# Changing a nanobody against a Burkholderiales phage protein

The target was a phage protein from Burkholderiales, possibly a single domain of it.

Target sequence: MTTALTIRPKQKLWTVARFPNGGWSTGGRPTDAEYSESETWQIWASSRDEAKKKAQGLRSRAQRKLRAAEKKQGATP

Starting nanobody, numbered sequentially along the chain: EVQLVESGGGLVQPGGSLRLSCAASGSISDISSKAWYRQAPGKGRELVAGIYSNGITAYADSVKGRFTISRDNAKNTLYLQMNSLRPEDTAVYYCAFSPGEALPGRRAAYWGQGTLVTVSS

Modelled complex:
Amino acid sequence: MTTALTIRPKQKLWTVARFPNGGWSTGGRPTDAEYSESETWQIWASSRDEAKKKAQGLRSRAQRKLRAAEKKQGATP
Amino acid sequence: EVQLVESGGGLVQPGGSLRLSCAASGSISDISSKAWYRQAPGKGRELVAGIYSNGITAYADSVKGRFTISRDNAKNTLYLQMNSLRPEDTAVYYCAFSPGEALPGRRAAYWGQGTLVTVSS
Repeated sequence: MTTALTIRPKQKLWTVARFPNGGWSTGGRPTDAEYSESETWQIWASSRDEAKKKAQGLRSRAQRKLRAAEKKQGATP
Repeated sequence: EVQLVESGGGLVQPGGSLRLSCAASGSISDISSKAWYRQAPGKGRELVAGIYSNGITAYADSVKGRFTISRDNAKNTLYLQMNSLRPEDTAVYYCAFSPGEALPGRRAAYWGQGTLVTVSS
């Protein structure tokens, strides 16, 4: 039975950052000084852990695309 | 390959306005996130404004309400409208495009050569 109100986990916009040393942080703003050298994402998620996992997935996909593009730029025979 | 060329910098009086443009050339694939950074003399490069692939924007506190980032995907161009300029906005402004979903901090980011903005009486 469906109520008039559908209950979902509340979504919040998270900043996720990856530091040059490979560490991850969640929270704050992309313009925070601690993130000046970091990749940052803006992720809708219901938790900090969910936001981090989403950003990690996006990064993995982007890395695969980059490696594929580099191979296509190889020298002609 | 993507090459970025900034334009629109110059000398302007305090309270004035400038519009920066960043044109991308070369082969275009899925362009994700775009941003403007700036570097003032003797200081590090800082994020001024970014627009993520999902359309979310971010602004440094020092420019909120005065600067507006926008993009024209058909022209592969990024803009920064700068209003109510102050002497502390003086810097070289750089655009950056990222093929991923993140604003840059990685090797895959593409950077322009920069355009100088000087705000002085």

All structures and outcomes here are computer predictions, not laboratory measurements.

## Variant 1: Tyr52Phe, Glu101Tyr, Pro104Phe

These changes brought a large predicted loss against the starting design, our initial baseline. In the binder's CDR2, Tyr52 had rested against the target's Thr40, Trp41 and Gln42 and hydrogen-bonded to Thr40. Phenylalanine keeps the ring but lacks the hydroxyl for such a bond. In CDR3, Glu101 had met the target's Leu58, while Pro104 only grazed the surface. The variant could not be placed reliably, so its contacts were unknown.

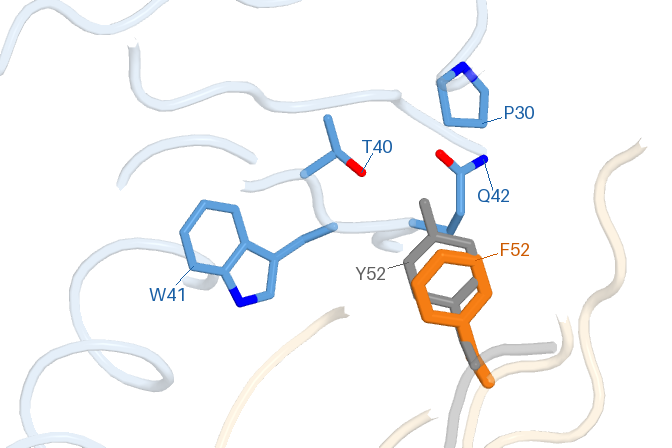
Tyr52Phe beside target Pro30, Thr40, Trp41 and Gln42, with the old side chain gray, the new one orange and the target's residues blue. In every panel, a dashed line is a polar contact in that particular model; the text counts only contacts that most of the models share.

## Variant 2: Ala58Phe, Leu103Phe, Arg106Trp

With these three aromatic residues, the modelled interface deteriorated sharply. The contacts did not explain why. In CDR2, Phe58 kept alanine's contact with the target's Pro30 and added Thr31. In CDR3, Phe103 retained the main-chain hydrogen bond with target Thr40 and formed another to that residue, while Trp106 reached target Glu37. Additional contact did not mean a better prediction.

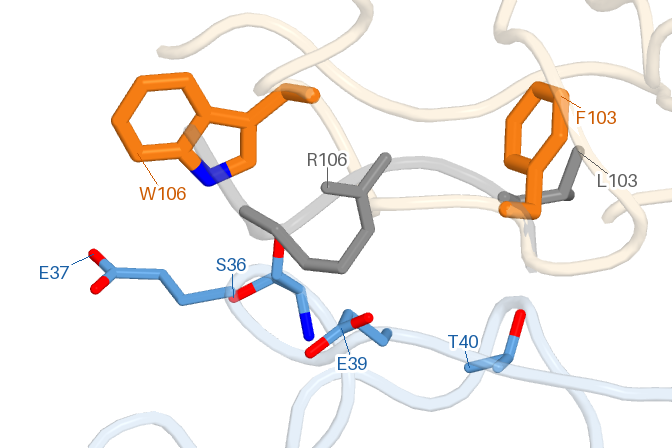
Leu103Phe and Arg106Trp with target Ser36, Glu37, Glu39 and Thr40.

## Variant 3: Tyr52Phe, Glu101Asp, Ala108Pro

Predicted binding was much weaker, and no dependable complex emerged. The binder again lost its Tyr52 hydroxyl. Aspartate kept the charge at position 101 but shortened the side chain that had reached target Leu58. Ala108 had no consistent contact, though proline there could have constrained CDR3. Any of the three might have contributed.

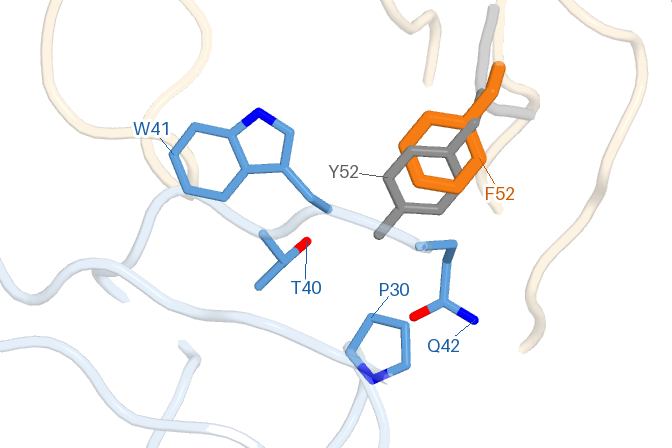
Tyr52Phe, laid onto the earlier design's pose, with target Pro30, Thr40, Trp41 and Gln42.

## Variant 4: Ile31Ser, Ala58Val, Leu103Ile

This combination gave a predicted gain and became the baseline. Where the binder's Ala58 had touched only the target's Pro30, the larger valine also reached Gln42. Ile103 preserved the main-chain bond with target Thr40, and position 31, in CDR1, stayed clear of the interface.

Nearby, the binder's Tyr52 picked up target Pro30, Ile56 picked up target Trp44, and Gly105 formed a main-chain hydrogen bond with target Ser38. Valine and isoleucine both favor extended backbones, which may have helped seat the loops against the target's strands, but no change was tested alone.

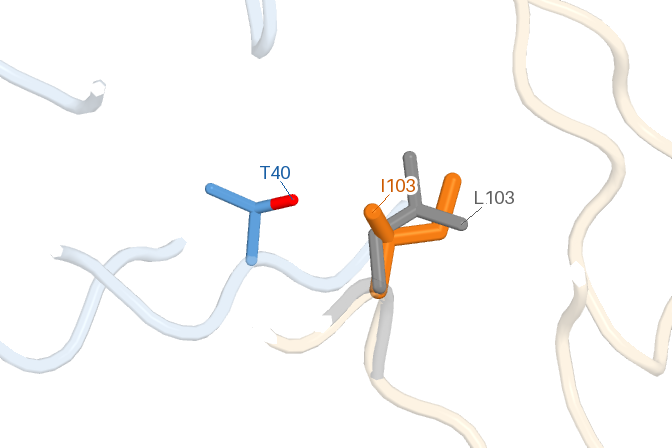
Leu103Ile next to target Thr40.

## Variant 5: Ser32Asn, Ile56Val, Gly100Arg

The set was predicted to be very harmful, leaving the binder without a credible position. Its Ser32 had been off the interface, while Ile56 had lain against the target's Leu13, Gln42 and Trp44. Valine trimmed that side chain by one carbon. Gly100Arg was more drastic, putting a long, charged residue where CDR3 skimmed the target's helical Ala62. Crowding or lost flexibility was a plausible cause.

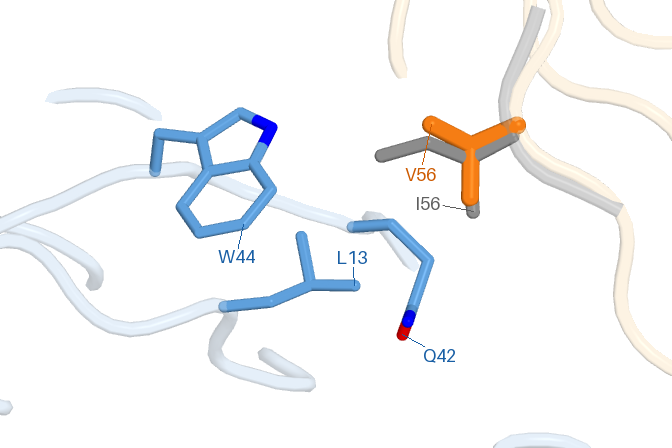
Ile56Val, laid onto the earlier design's pose, with target Leu13, Gln42 and Trp44.

## Variant 6: Ile28Phe, Tyr52Leu, Val58Thr

A large predicted loss followed, with no trustworthy structure to inspect. The binder's Ile28 had not engaged the target, but Tyr52 and Val58 both touched its Pro30 and Gln42. Leucine removed the ring and hydroxyl at 52, and threonine put a polar group in place of a methyl at 58. Together they may have undermined that shared patch.

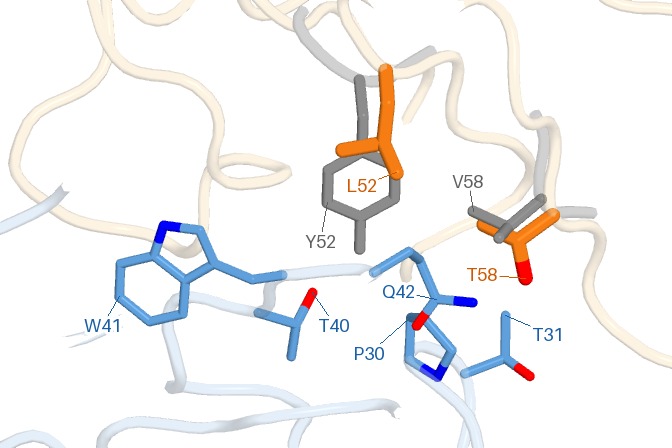
Tyr52Leu and Val58Thr among target Pro30, Thr31, Thr40, Trp41 and Gln42.

## Variant 7: Tyr52Phe, Glu101Gly, Pro104Phe

The modelled interface deteriorated, though a complex still formed. The binder's Phe52 stayed against the target's Pro30, Trp41 and Gln42 but lost Thr40, hydrogen bond included, which supported a role for the hydroxyl. Gly101 gave up target Leu58, and framework Leu47 lost target Pro30.

In return, the binder's Phe104 settled against target Glu39, and the backbones of Gly100 and Ile103 added hydrogen bonds to target Trp41 and Thr40, respectively. These apparently did not make up the difference.

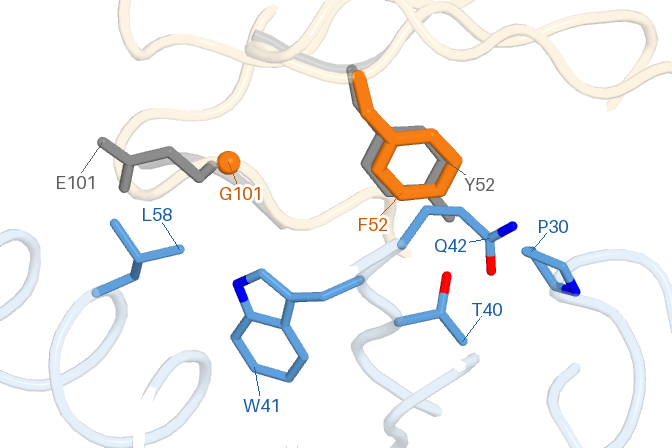
Tyr52Phe and Glu101Gly with target Pro30, Thr40, Trp41, Gln42 and Leu58.

## Variant 8: Tyr52Leu, Pro104Phe, Arg107Lys

Predicted binding fell far below the baseline, and the binder's placement was uncertain. Its Pro104 had only brushed the target's Ser38 and Glu39, and Arg107 had only brushed Glu37, with lysine preserving the charge. The likelier culprit was leucine at 52, which offers neither tyrosine's flat face nor its hydrogen bond, although replacing proline could also have reshaped CDR3.

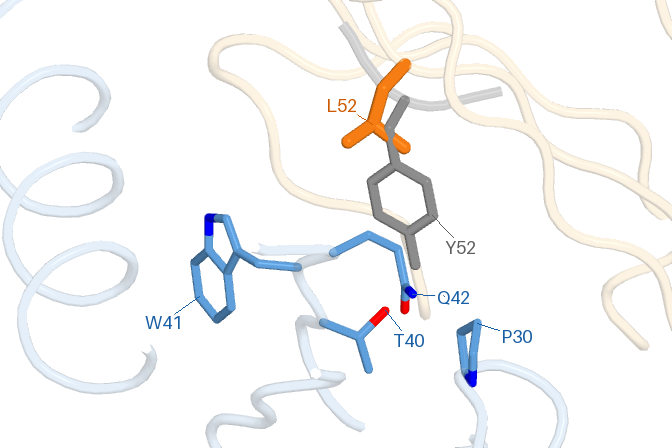
Tyr52Leu facing target Pro30, Thr40, Trp41 and Gln42.

## Variant 9: Ile28Leu, Tyr52Arg, Gly100Thr

These changes were predicted to be strongly harmful, and no convincing complex was found. Ile28Leu was a conservative swap away from the interface. Arginine at binder position 52 can donate hydrogen bonds, but a flexible, charged chain seemed a poor substitute for a ring lying across the target's strand. Threonine also added a branched side chain at 100, where glycine had left CDR3 free to bend.

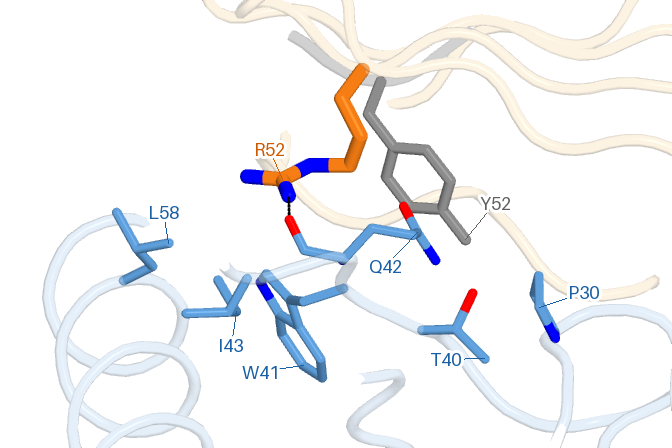
Tyr52Arg with target Pro30, Thr40, Trp41, Gln42, Ile43 and Leu58.

## Variant 10: Tyr59Val, Ile103Glu, Pro104Arg

The outcome was a large predicted loss, again without a reliable arrangement. The binder's Tyr59 in CDR2 and Pro104 in CDR3 had made only glancing contacts, but Ile103 had bonded through its main chain to target Thr40. Glutamate could in principle keep that bond. However, it brought negative charge near the target's Glu37 and Glu39, and losing the neighboring proline may have loosened the loop.

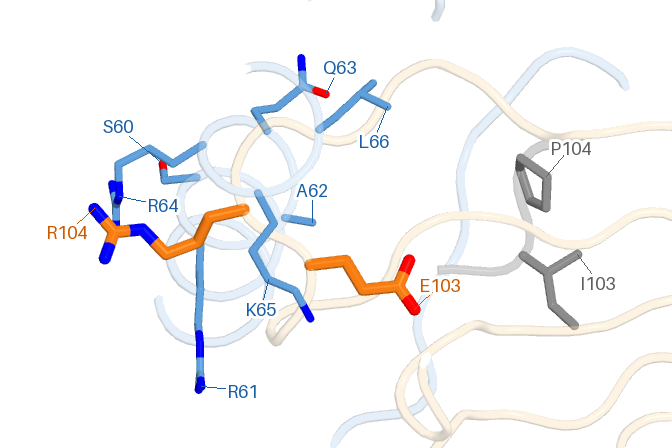
Pro104Arg and Ile103Glu, laid onto the earlier design's pose, with target residues Ser60 through Leu66.

## Variant 11: Pro99Leu, Ala102Pro, Tyr110His

These CDR3 changes were predicted to be harmless, but offered no advantage and were not kept. The binder's Pro102 maintained alanine's contact with the target's Trp41 and added Glu39. Positions 99 and 110 lost their faint contacts with target Leu66. This suggested that those contacts mattered little and that a compact ring could fit at 102.

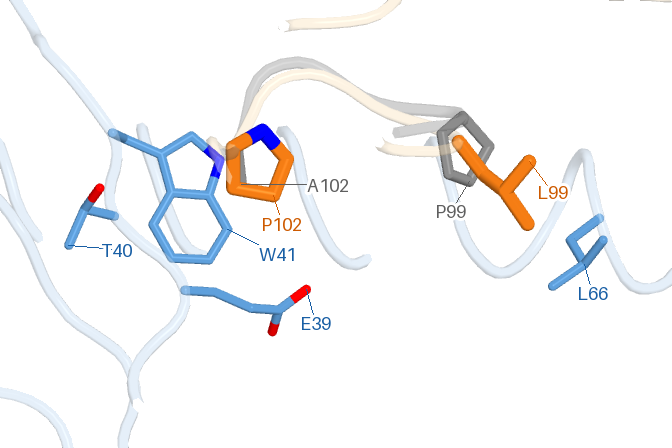
Ala102Pro and Pro99Leu with target Glu39, Thr40, Trp41 and Leu66.

## Variant 12: Asp30Ser, Ser32Asn, Ile56Val

The modelled interface improved, and this variant became the baseline. The contacts offered no clear reason: the binder's CDR1 positions 30 and 32 stayed off the target, while Val56 kept target Leu13 and Gln42 but lost Trp44.

Ser32Asn and Ile56Val had both appeared in variant 5, so that large loss now pointed toward Gly100Arg. The gain here could not be assigned to any single change.

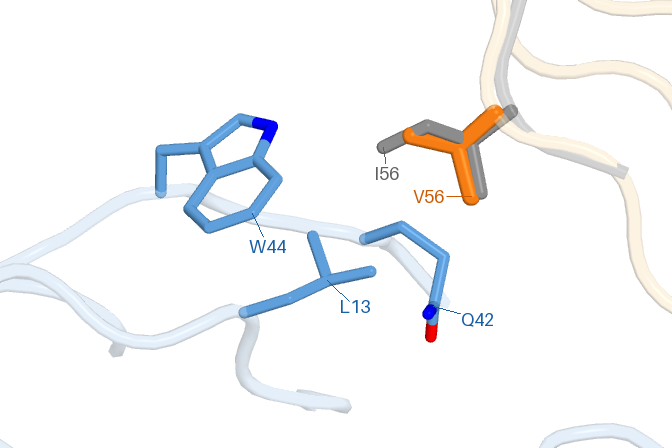
Ile56Val beside target Leu13, Gln42 and Trp44.

## Variant 13: Tyr59Phe, Ile103Ala, Gly105Asp

Predicted binding became much weaker, and the binder found no well-defined position. Its Tyr59 had scarcely reached target Thr31, whereas Ile103 and Gly105 had used their backbones to bond to target Thr40 and Ser38. Alanine favors an extended chain less than isoleucine does, and aspartate added bulk and negative charge near the target's glutamates. Either could have disrupted this pairing.

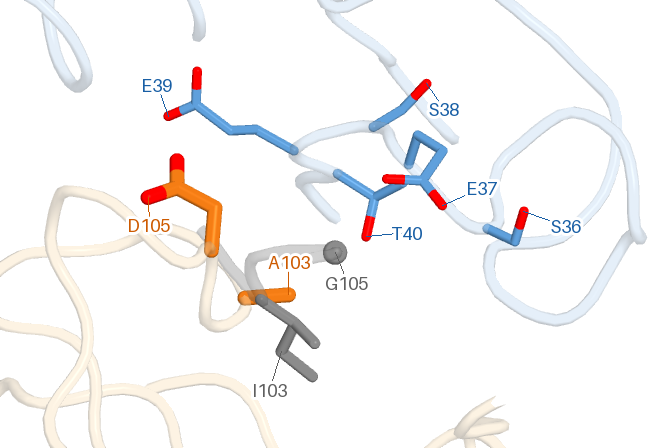
Ile103Ala and Gly105Asp, laid onto the earlier design's pose, with target Ser36 through Thr40.

## Variant 14: Gly100Pro, Ala102Phe, Gly105Lys

Here the modelled interface deteriorated severely, and its geometry became unreliable. Proline stiffened the binder's flexible position 100, phenylalanine greatly enlarged the residue against target Trp41, and lysine replaced the glycine paired with target Ser38. With both charges now tried unsuccessfully at 105, size or backbone shape seemed a likelier problem than charge, though the other changes clouded this inference.

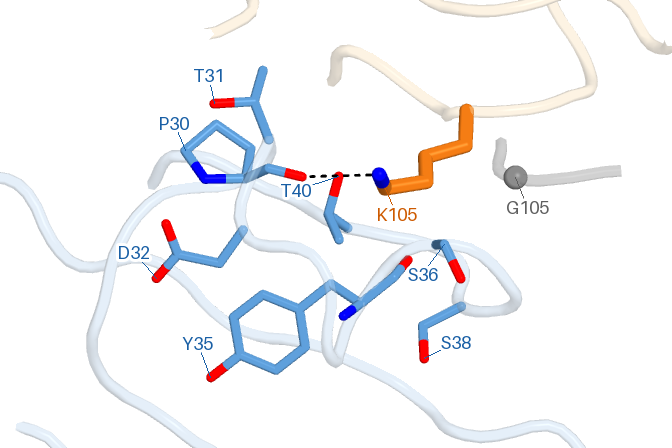
Gly105Lys with target Pro30, Thr31, Asp32, Tyr35, Ser36, Ser38 and Thr40.

## Variant 15: Ser31Ile, Val56Ile, Val58Ala

Restoring these three starting residues produced a predicted loss. The binder's position 31 remained off the interface, and Ile56 touched target Leu13 and Gln42 just as valine had. Ala58 kept target Pro30 but no longer reached Gln42. This mirrored variant 4 and suggested that valine's extra reach was useful, without isolating it.

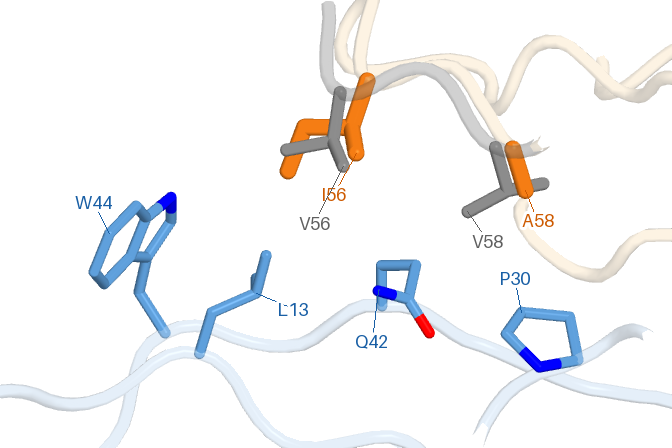
Val56Ile and Val58Ala with target Leu13, Pro30, Gln42 and Trp44.

## Variant 16: Gly105Glu, Arg107Tyr, Tyr110Leu

This CDR3 trio was predicted to be very harmful, yielding no believable complex. Neither Arg107 nor Tyr110 had consistently touched the target in the baseline. Suspicion therefore fell on binder position 105, where a side chain might again have disturbed the main-chain bond to target Ser38.

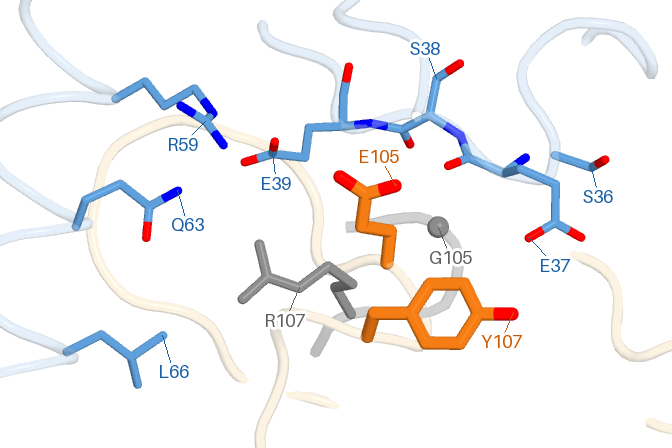
Gly105Glu and Arg107Tyr, laid onto the earlier design's pose, with target Ser36 through Glu39, Arg59, Gln63 and Leu66.

## Variant 17: Val56Phe, Glu101Gln, Arg107Gln

Predicted binding weakened greatly. The binder's Phe56 still touched the target's Leu13 but lost Gln42. Binder Val58 lost Gln42 too, and Asn54 lost its hydrogen bond to that residue's backbone. Meanwhile, Gln101 kept target Leu58 and Gln107 stayed away from the surface. The pattern suggested that the bulky ring had pushed CDR2 off the strand.

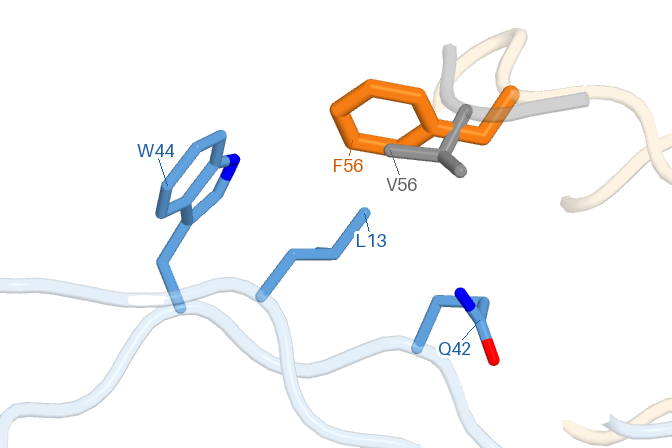
Val56Phe against target Leu13, Gln42 and Trp44.

## Variant 18: Asn54Gly, Tyr59Asp, Glu101Tyr

These changes led to a large predicted loss. In the binder's CDR2, Gly54 lacked the amide that had hydrogen-bonded to the backbone of target Gln42, a plausible cost. Asp59 still only grazed target Thr31. Tyr101 kept target Leu58 and added Arg61, and framework Lys64 was no longer close to the like-charged target Arg29, but neither apparent benefit rescued the variant.

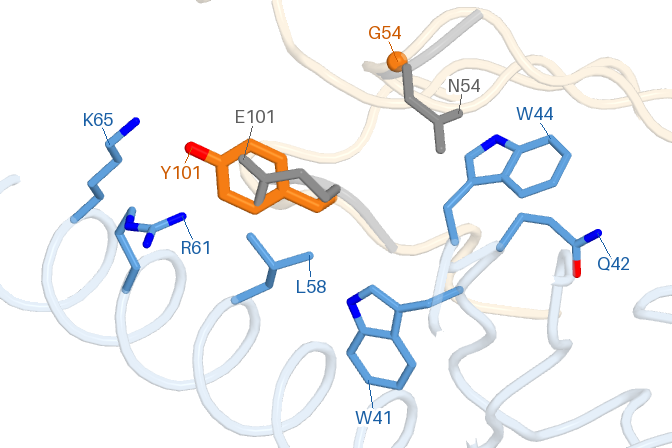
Glu101Tyr and Asn54Gly with target Trp41, Gln42, Trp44, Leu58, Arg61 and Lys65.

## The final design

Variant 12 was the best overall, with a confidently modelled interface and much stronger predicted binding than the start. It carried Asp30Ser, Ile31Ser, Ser32Asn, Ile56Val, Ala58Val and Leu103Ile.

Final sequence: EVQLVESGGGLVQPGGSLRLSCAASGSISSSNSKAWYRQAPGKGRELVAGIYSNGVTVYADSVKGRFTISRDNAKNTLYLQMNSLRPEDTAVYYCAFSPGEAIPGRRAAYWGQGTLVTVSS

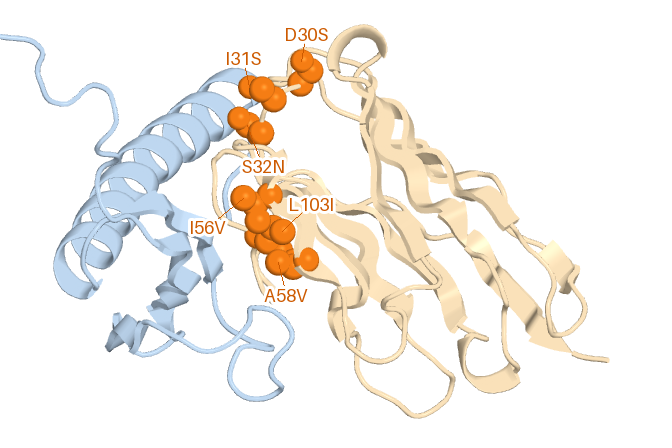
The whole final complex, with the target pale blue, the binder pale orange and side chains that differ from the start as orange spheres.

## What this target wants from a binder

The predictions favored a close fit around the target's Ser38 to Gln42 and nearby Pro30. In the binder's CDR2, that meant tyrosine at 52 to cover the strand and bond to Thr40, asparagine at 54 to bond to Gln42's backbone, and compact, nonpolar valines at 56 and 58.

In CDR3, they favored isoleucine at 103 and glycine at 105 for main-chain pairing with target Thr40 and Ser38, glycine at 100, and a small residue at 102 against target Trp41. Binder Glu101 and Pro99 met the target's helical Leu58 and Leu66. At the edges, framework Leu47 covered target Pro30 and Thr31, while binder Asp61 and Arg106 formed salt bridges with target Arg29 and Glu37, respectively.

The predictions argued against replacing the binder's Tyr52, Gly100 or Gly105, putting bulky aromatics at 56 or 58, or placing a negative charge at 103. Because changes always came in groups, these preferences remained inferences, best supported where a pattern recurred.